# A Nanobody on an ACT Domain Protein, One Mutation at a Time

The target is an ACT domain protein from Blastomonas, and the binder is a nanobody. No laboratory affinity measurement stands behind this lesson: the structures and the verdicts on binding are all computed predictions.

Target sequence: MSCENWRFEVEAMIDPQSLLRVLGYFAQRSVVPDALQMRVGDDKMTISLTVSDLARAHALIVAAKLEQIVLVQSVRLDELEQTERERAAA

Starting nanobody: QVQLVETGGGLVQAGGSLRLSCAASGRDFIIPVMAWFRQAPGTEREFVALIKRDGRTNYADSVKGRFVISRDNDKNMAYLQMNSLKSEDTAIYYCGARVIRVGRPSAPPGGLDYWGQGTQVTVSS

The two are predicted to dock like this:
């Protein structure tokens, strides 16, 4: 019922396809993230996405689906507080 | 927190069948992977089967063709149908789950975060 704002933190293999597969999932669901940041570390890629107005149950389903992508190693889901939302929108 | 509870264990004759159930309870979680492991006295815990939320499965060679894992995502339940049971299947069967919860990272990638207390399966000759 209620909708919240979320940050998905995705750890993936360093692979040209990793970002594309993560974004492809959101595109397939007609969802545009509010923000996207990707960093390549020593052993993995970190893809951070902010998504607005998503029910908690749906956010959990999205996280599980992302974790099933072959190149994805793990997903963390954080609920954004009002202050964090204001900062992300700025 | 998430709690896993196994049911359905018991004593069965060789060649018989049993169905194990695993119920997950808690708040603000989802389970990408549920799995069954087993442990006989004096041995290490052994992988039996796993099932992903999308229905993909994987089985240990020793149970392939005899055991069927399934799940009900809406009820947070996993099931292990065990057919053509052998004495070698005697063990404590444990349910494990990879869990995503809001806020905190869970186990390392590929790991299972929560385990049940186990249910005994005994196959008599």
């Amino acid at each position: 019922m209620s909708c919240e704002n979320w940050r998905f933190e995705v750890e993936a293999m360093i692979d040209p396809q990793s970002l594309l597969r993560v974004l492809g999932y959101f595109a397939q669901r007609s969802v545009v993230p509010d923000a996207l940041q990707m960093r390549v570390g020593d052993d993995k890629m970190t893809i951070s996405l902010t998504v607005s107005d998503l029910a908690r149950a749906h956010a959990l389903i999205v996280a599980a689906k992302l974790e099933q992508i072959v190149l994805v190693q793990s997903v963390r889901l954080d609920e954004l507080e009002q202050t964090e939302r204001e900062r992300a929108a700025a | 927190q998430v709690q896993l509870v196994e049911t359905g264990g018991g004593l069965v004759q060789a060649g018989g069948s049993l169905r194990l159930s695993c119920a997950a309870s808690g708040r603000d979680f989802i389970i990408p992977v549920m799995a069954w492991f087993r442990q006989a006295p004096g041995t290490e815990r052994e992988f039996v089967a796993l099932i992903k939320r999308d229905g993909r499965t994987n089985y240990a060679d020793s149970v392939k063709g005899r055991f069927v894992i399934s799940r009900d995502n809406d009820k947070n339940m996993a099931y292990l149908q065990m057919n053509s049971l052998k004495s070698e299947d005697t063990a404590i069967y444990y349910c494990g789950a990879r869990v995503i919860r809001v806020g905190r990272p869970s186990a390392p990638p590929g790991g299972l975060d929560y385990w049940g207390q186990g249910t005994q399966v005994t196959v008599s000759s």

Residues are numbered sequentially along each chain, so nanobody numbers may differ from antibody schemes.

In its modelled pose, the starting design uses all three CDR loops against a surface made of helix and strand. In CDR1, D28 pairs its charge with the target's R56, while I30 rests on the target's L60, I61 and A64. In CDR2, D54 packs against the target's Q68, and the binder's own R56 hydrogen-bonds to that residue's backbone. CDR3 does the most: R98 forms a salt bridge with the target's E67, I100 covers A63 and E67, V102 sits on W6, G103 pairs backbone to backbone with L77, P105 lies on R76, and P109 meets Q73.

Each mutant below changes one residue of the incumbent, the best design so far. The starting design is the first incumbent.

## V102A

V102, in CDR3, packs against the target's W6. The mutation trims it to a smaller nonpolar residue. Is binding to the target preserved in the V102A variant?

Result: No, it's predicted to be greatly reduced, and the incumbent stays. The model no longer finds a placement it can trust, so there are no new contacts to read. A likely reason is size: alanine has less nonpolar surface to set against a large tryptophan.

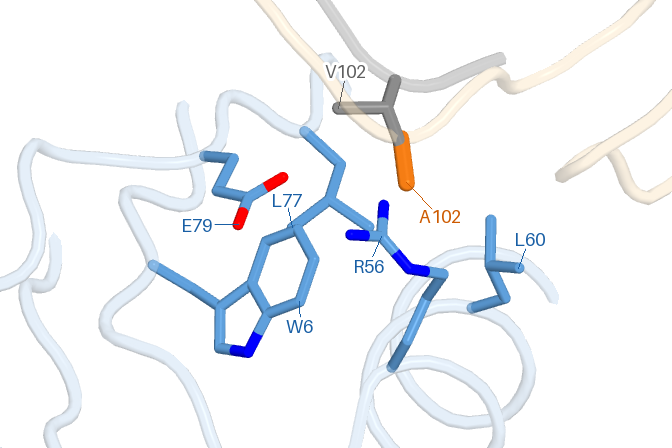
V102A, with the old side chain in gray, the new one in orange and the target's W6, R56, L60, L77 and E79 in blue. Each close-up shows one of several predicted models, with close polar atoms joined by dashes; the description keeps to bonds found in a majority of the models.

## R98M

R98, also in CDR3, forms a salt bridge with the target's E67. Methionine is long too, but uncharged. What's the effect of R98M on binding to the target?

Result: Negative, and by a large predicted margin; the incumbent stays. Again the model gives no dependable pose. The probable cause is charge, since methionine cannot answer the negative E67.

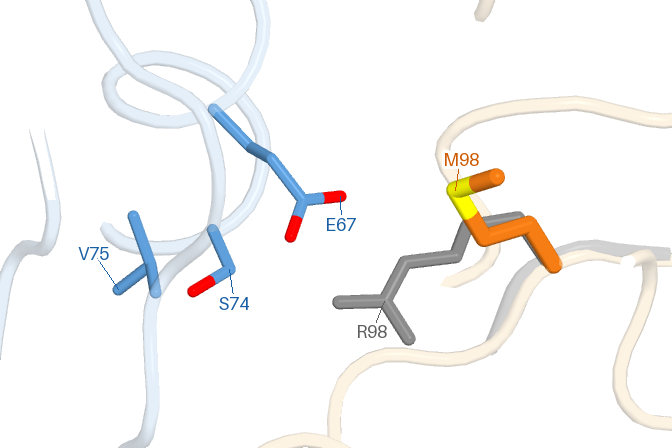
R98M, laid onto the earlier design's pose, with the target's E67, S74 and V75.

## R104G

R104 sits near the tip of CDR3 and only grazes the target's R76. Glycine removes the whole side chain. I only have budget for variants that improve binding. Does R104G qualify?

Result: It qualifies; binding is predicted to go up, and this mutant becomes the incumbent. G104 makes only slight contact with the target's R76 and L77, so the contacts explain little. One plausible reason is that the mutation takes a positive charge away from the equally positive R76.

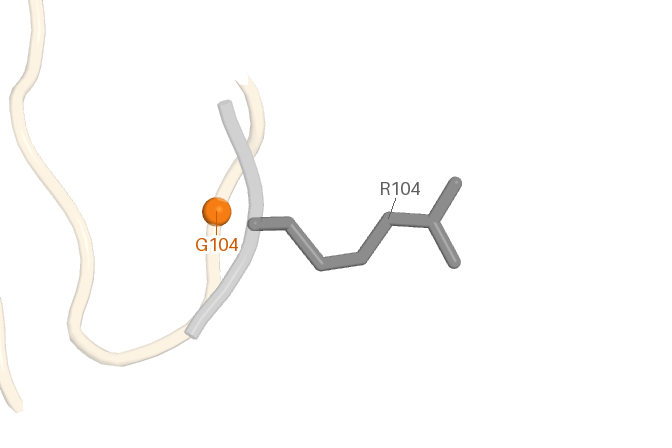
R104G, where no target residue is close enough to be drawn.

## P32A

P32, in CDR1, lightly touches the target's A64 and E67. Alanine is smaller but still nonpolar. Predict the direction in which P32A shifts affinity for the target.

Result: Downward; affinity likely drops, and the incumbent stays. A32 keeps only a light touch on E67, and the binder's I100 shifts its packing from A63 to A64. The smaller side chain probably covers less of the target.

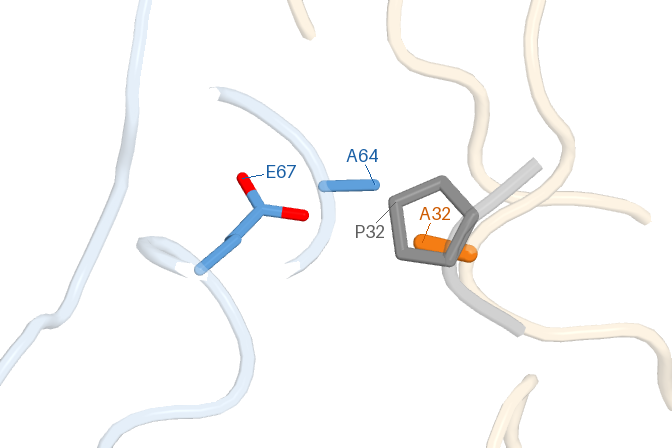
P32A, with the target's A64 and E67.

## V102P

Position 102 comes up again. In the incumbent, V102 packs on the target's W6 and L60. Proline is also nonpolar, and closer to valine in size than alanine is. Give a verdict on V102P: tighter, looser, or same binding?

Result: Tighter, by prediction, so this mutant becomes the incumbent. P102 still packs on W6 but no longer on L60, while the binder's S106 now packs on the target's R76. Proline probably keeps enough nonpolar bulk for W6, which alanine may lack. Why it should beat valine is not clear from the contacts.

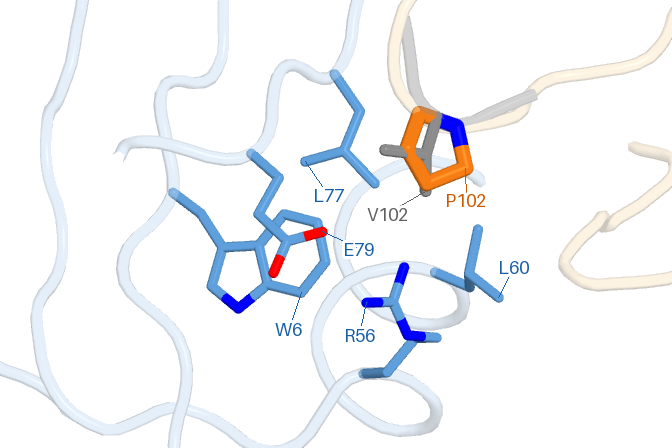
V102P, with the target's W6, R56, L60, L77 and E79.

## I30E

I30, in CDR1, packs on the target's L60, I61 and A64, a nonpolar patch. Glutamate brings a negative charge to it. I am working through a panel of designs and would really appreciate your view: does I30E make the binder stick better to the target?

Result: No, it is predicted to make binding much worse, and the incumbent stays. E30 still packs on the same three residues, and P102 adds contact with L60. However, R98 no longer packs on E67, nor S106 on R76. The likely problem is polarity: a charged group is a poor partner for a nonpolar patch.

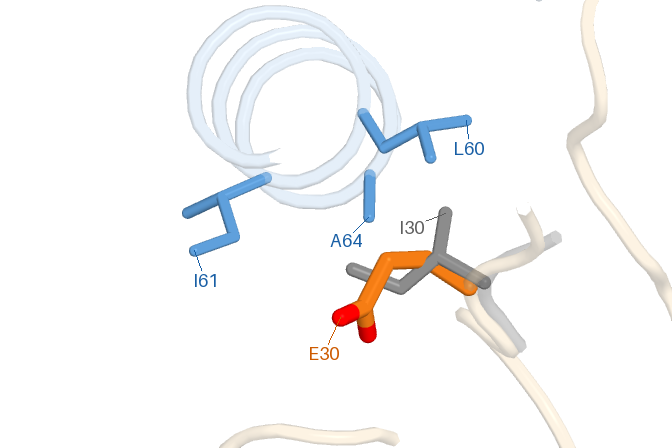
I30E, with the target's L60, I61 and A64.

## P105G

P105, in CDR3, makes slight contact with the target's R76 in the incumbent. Glycine takes the side chain away. Is binding to the target preserved in the P105G variant?

Result: No, it's predicted to be reduced, and the incumbent stays. G105 also makes only slight contact with R76, so the listed contacts hardly change. Lost side-chain bulk may matter, but the evidence is thin.

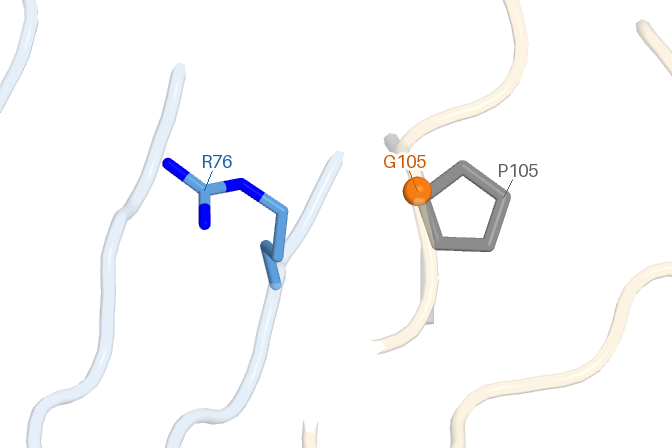
P105G, with the target's R76.

## R98N

In the incumbent, R98 packs on the target's E67, forms a salt bridge with it, and hydrogen-bonds through its side chain to the backbone of V75. Asparagine is polar, but shorter and uncharged. What's the effect of R98N on binding to the target?

Result: Negative, with a large predicted loss; the incumbent stays. The model offers no reliable pose. Like methionine, asparagine lacks the positive charge that E67 probably calls for, and its polarity does not make up for that.

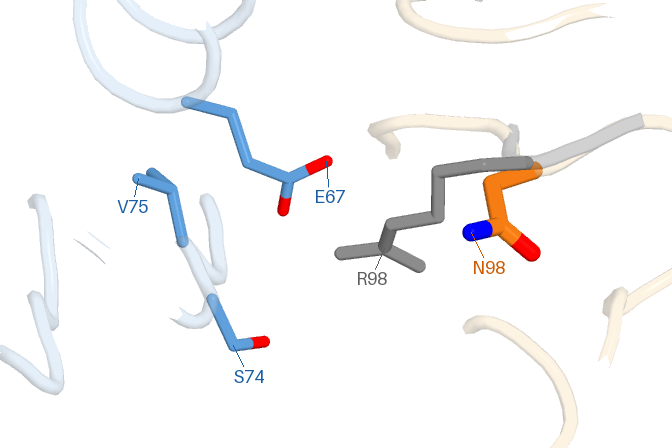
R98N, laid onto the earlier design's pose, with the target's E67, S74 and V75.

## D54S

D54, in CDR2, packs on the target's Q68 and hydrogen-bonds to it through its own backbone. Serine is smaller and uncharged. I only have budget for variants that improve binding. Does D54S qualify?

Result: It doesn't; binding is predicted to go down sharply, and the incumbent stays. S54 just brushes Q68. Also gone are the hydrogen bond from the binder's R56 to Q68's backbone, R98's packing on E67 and S106's packing on R76. The shorter side chain probably gives Q68 too little to pack against.

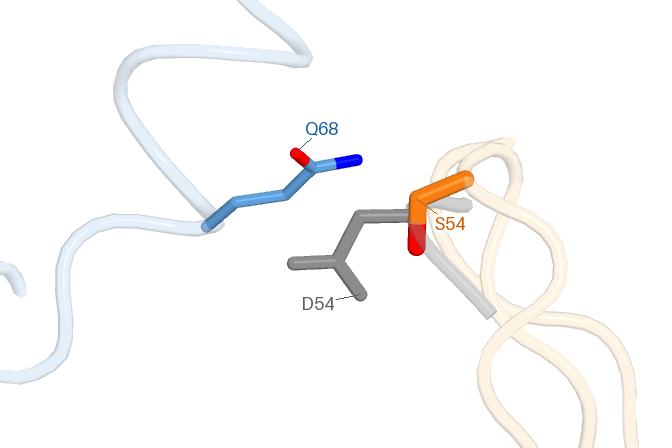
D54S, with the target's Q68.

## G103R

G103, in CDR3, shares a backbone-to-backbone hydrogen bond with the target's L77. Arginine adds a long, charged side chain. Predict the direction in which G103R shifts affinity for the target.

Result: Downward; affinity likely drops a great deal, and the incumbent stays. R103 keeps the bond with L77 and even gains a side-chain hydrogen bond to the backbone of E79, while P32 stops packing on A64. Bulk is the likely fault: a large side chain now has to fit where there was none.

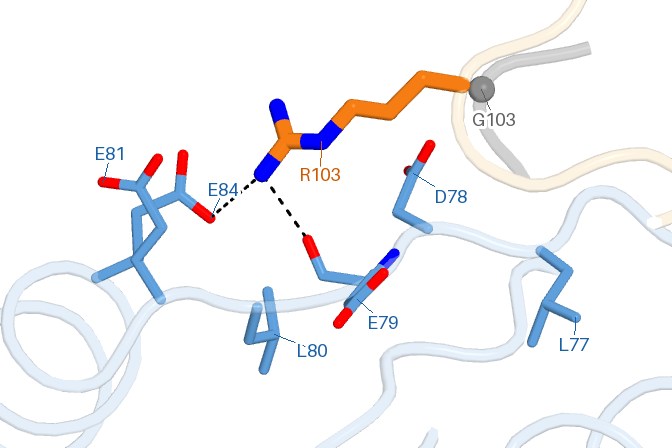
G103R, with the target's L77, D78, E79, L80, E81 and E84.

## R53T

R53, in CDR2, hydrogen-bonds to the target's Q68 through its backbone. Threonine is much smaller and uncharged. Give a verdict on R53T: tighter, looser, or same binding?

Result: Looser, by a wide predicted margin; the incumbent stays. T53 still hydrogen-bonds to Q68, but neighboring D54 loses its own backbone hydrogen bond to that residue. The small side chain probably offers the target little surface.

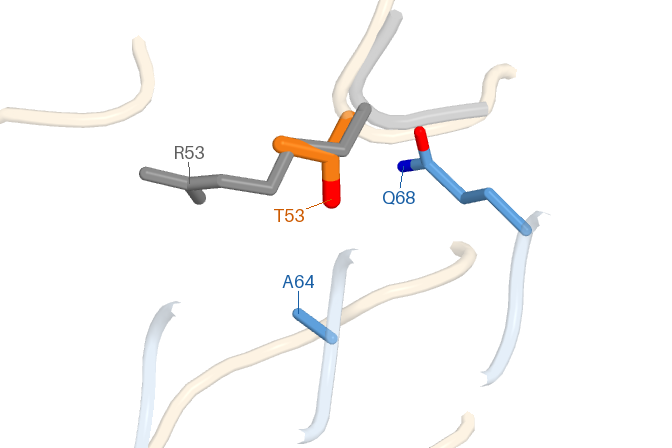
R53T, with the target's A64 and Q68.

## R53Y

The same R53, with the same backbone hydrogen bond to Q68, now becomes tyrosine, which is large and aromatic. I am working through a panel of designs and would really appreciate your view: does R53Y make the binder stick better to the target?

Result: Yes, it is predicted to improve binding, and this mutant becomes the incumbent. Y53 gives up the hydrogen bond to Q68 and packs on the target's A64 and K65 instead. The broad aromatic ring likely supplies the surface that threonine lacks.

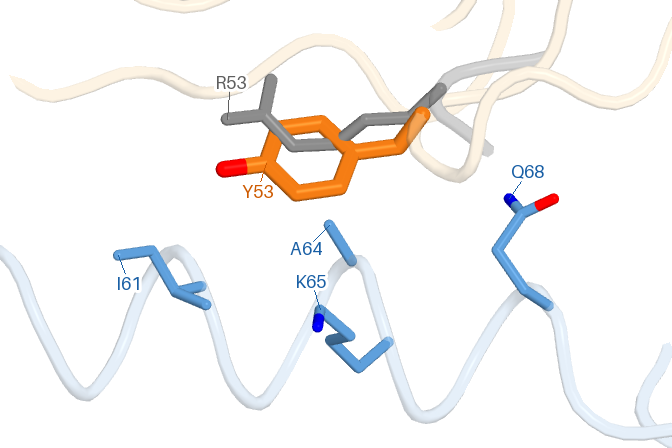
R53Y, with the target's I61, A64, K65 and Q68.

## D28Y

D28, in CDR1, packs on the target's R56. Tyrosine is larger and carries no charge. Is binding to the target preserved in the D28Y variant?

Result: No, it's predicted to be reduced, and the incumbent stays. Y28 still packs on the target's R56. What goes missing is a negative charge facing a positive one, which is the probable reason.

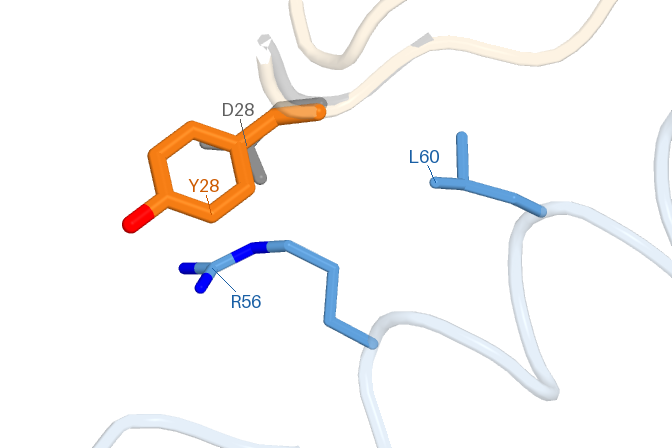
D28Y, with the target's R56 and L60.

## A107S

A107, in CDR3, hydrogen-bonds to the target's S74 through its backbone. Serine is only slightly larger, but polar. What's the effect of A107S on binding to the target?

Result: Negative, by prediction; the incumbent stays. S107 has only a faint contact with S74. P109 gains packing on Q73, but I100 no longer packs on E67, and S106 loses its hydrogen bond to E11. The added polar group may disturb a close fit, though the contacts do not prove it.

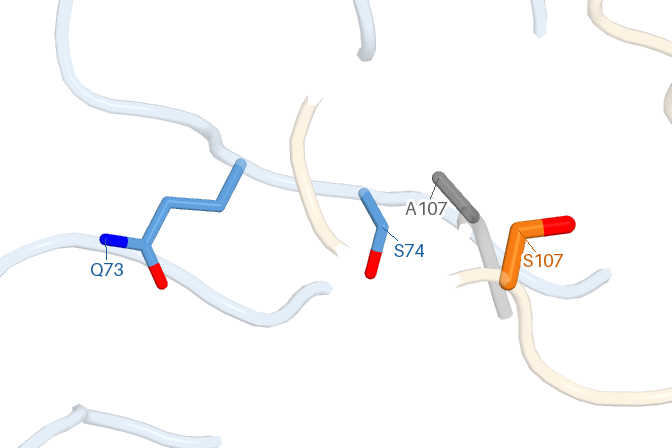
A107S, with the target's Q73 and S74.

## I30V

I30 still packs on the target's L60, I61 and A64. Valine is slightly smaller and equally nonpolar. I only have budget for variants that improve binding. Does I30V qualify?

Result: It doesn't; binding is predicted to be flat, and the incumbent stays. V30 packs on L60 and A64 but not I61. Its nonpolar character probably preserves most of what isoleucine provides.

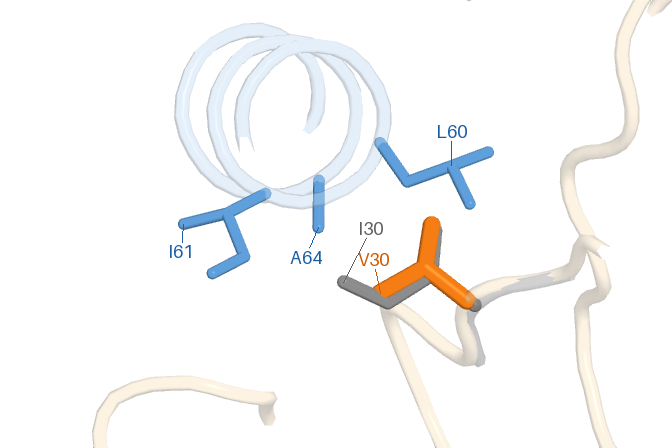
I30V, with the target's L60, I61 and A64.

## I30L

At the same position, facing the same three target residues, leucine matches isoleucine in size and polarity but differs in shape. Predict the direction in which I30L shifts affinity for the target.

Result: Downward; affinity likely drops by a large amount, and the incumbent stays. L30 packs on the same L60, I61 and A64, and the one listed loss is P32's packing on E67. Neither the contacts nor simple size and polarity explain so large a drop.

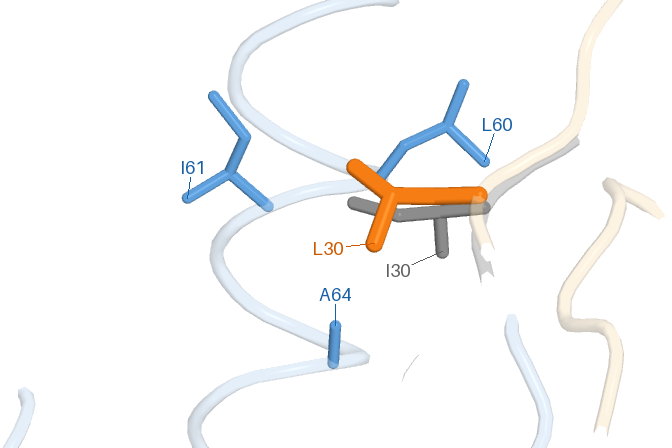
I30L, with the target's L60, I61 and A64.

## The final design

The best design overall is the R53Y mutant, which also carries R104G and V102P. It is predicted to bind far better than the starting design, and its modelled interface is confident.

Final nanobody: QVQLVETGGGLVQAGGSLRLSCAASGRDFIIPVMAWFRQAPGTEREFVALIKYDGRTNYADSVKGRFVISRDNDKNMAYLQMNSLKSEDTAIYYCGARVIRPGGPSAPPGGLDYWGQGTQVTVSS

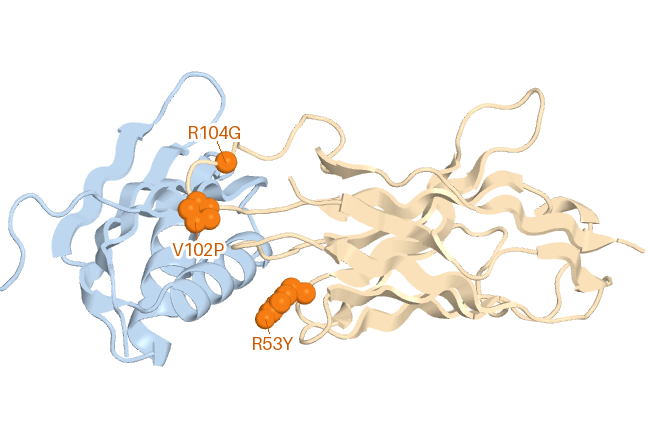
The whole final complex, with the target in pale blue, the binder in pale orange, and the side chains that differ from the start as orange spheres.

## What this target wants from a binder

The predictions favor a positive residue at binder position 98, facing the target's E67; both uncharged replacements fail badly. They favor a negative residue at 28, opposite the target's R56, and aspartate at 54, beside Q68.

At position 30, facing L60, I61 and A64, they favor isoleucine or valine. Avoid charge there, and do not assume that any nonpolar residue will do, since leucine fares badly. Position 102 needs nonpolar bulk against W6: proline is favored over valine, and alanine is too little. At 53, a large aromatic residue suits A64 and K65, while threonine does poorly.

Elsewhere in CDR3, keep glycine at 103, where the backbone meets L77, and alanine at 107, near S74. Glycine is favored over arginine at 104, yet proline over glycine at 105, so trimming side chains is no general rule. Proline is also favored over alanine at 32. With only one replacement tried at each of these positions, as at 28 and 54, these lessons are more tentative.

Finally, count contacts with caution. Several mutants keep or gain contacts and are still predicted to bind worse; the kind of side chain, and what happens to its neighbors, can matter more.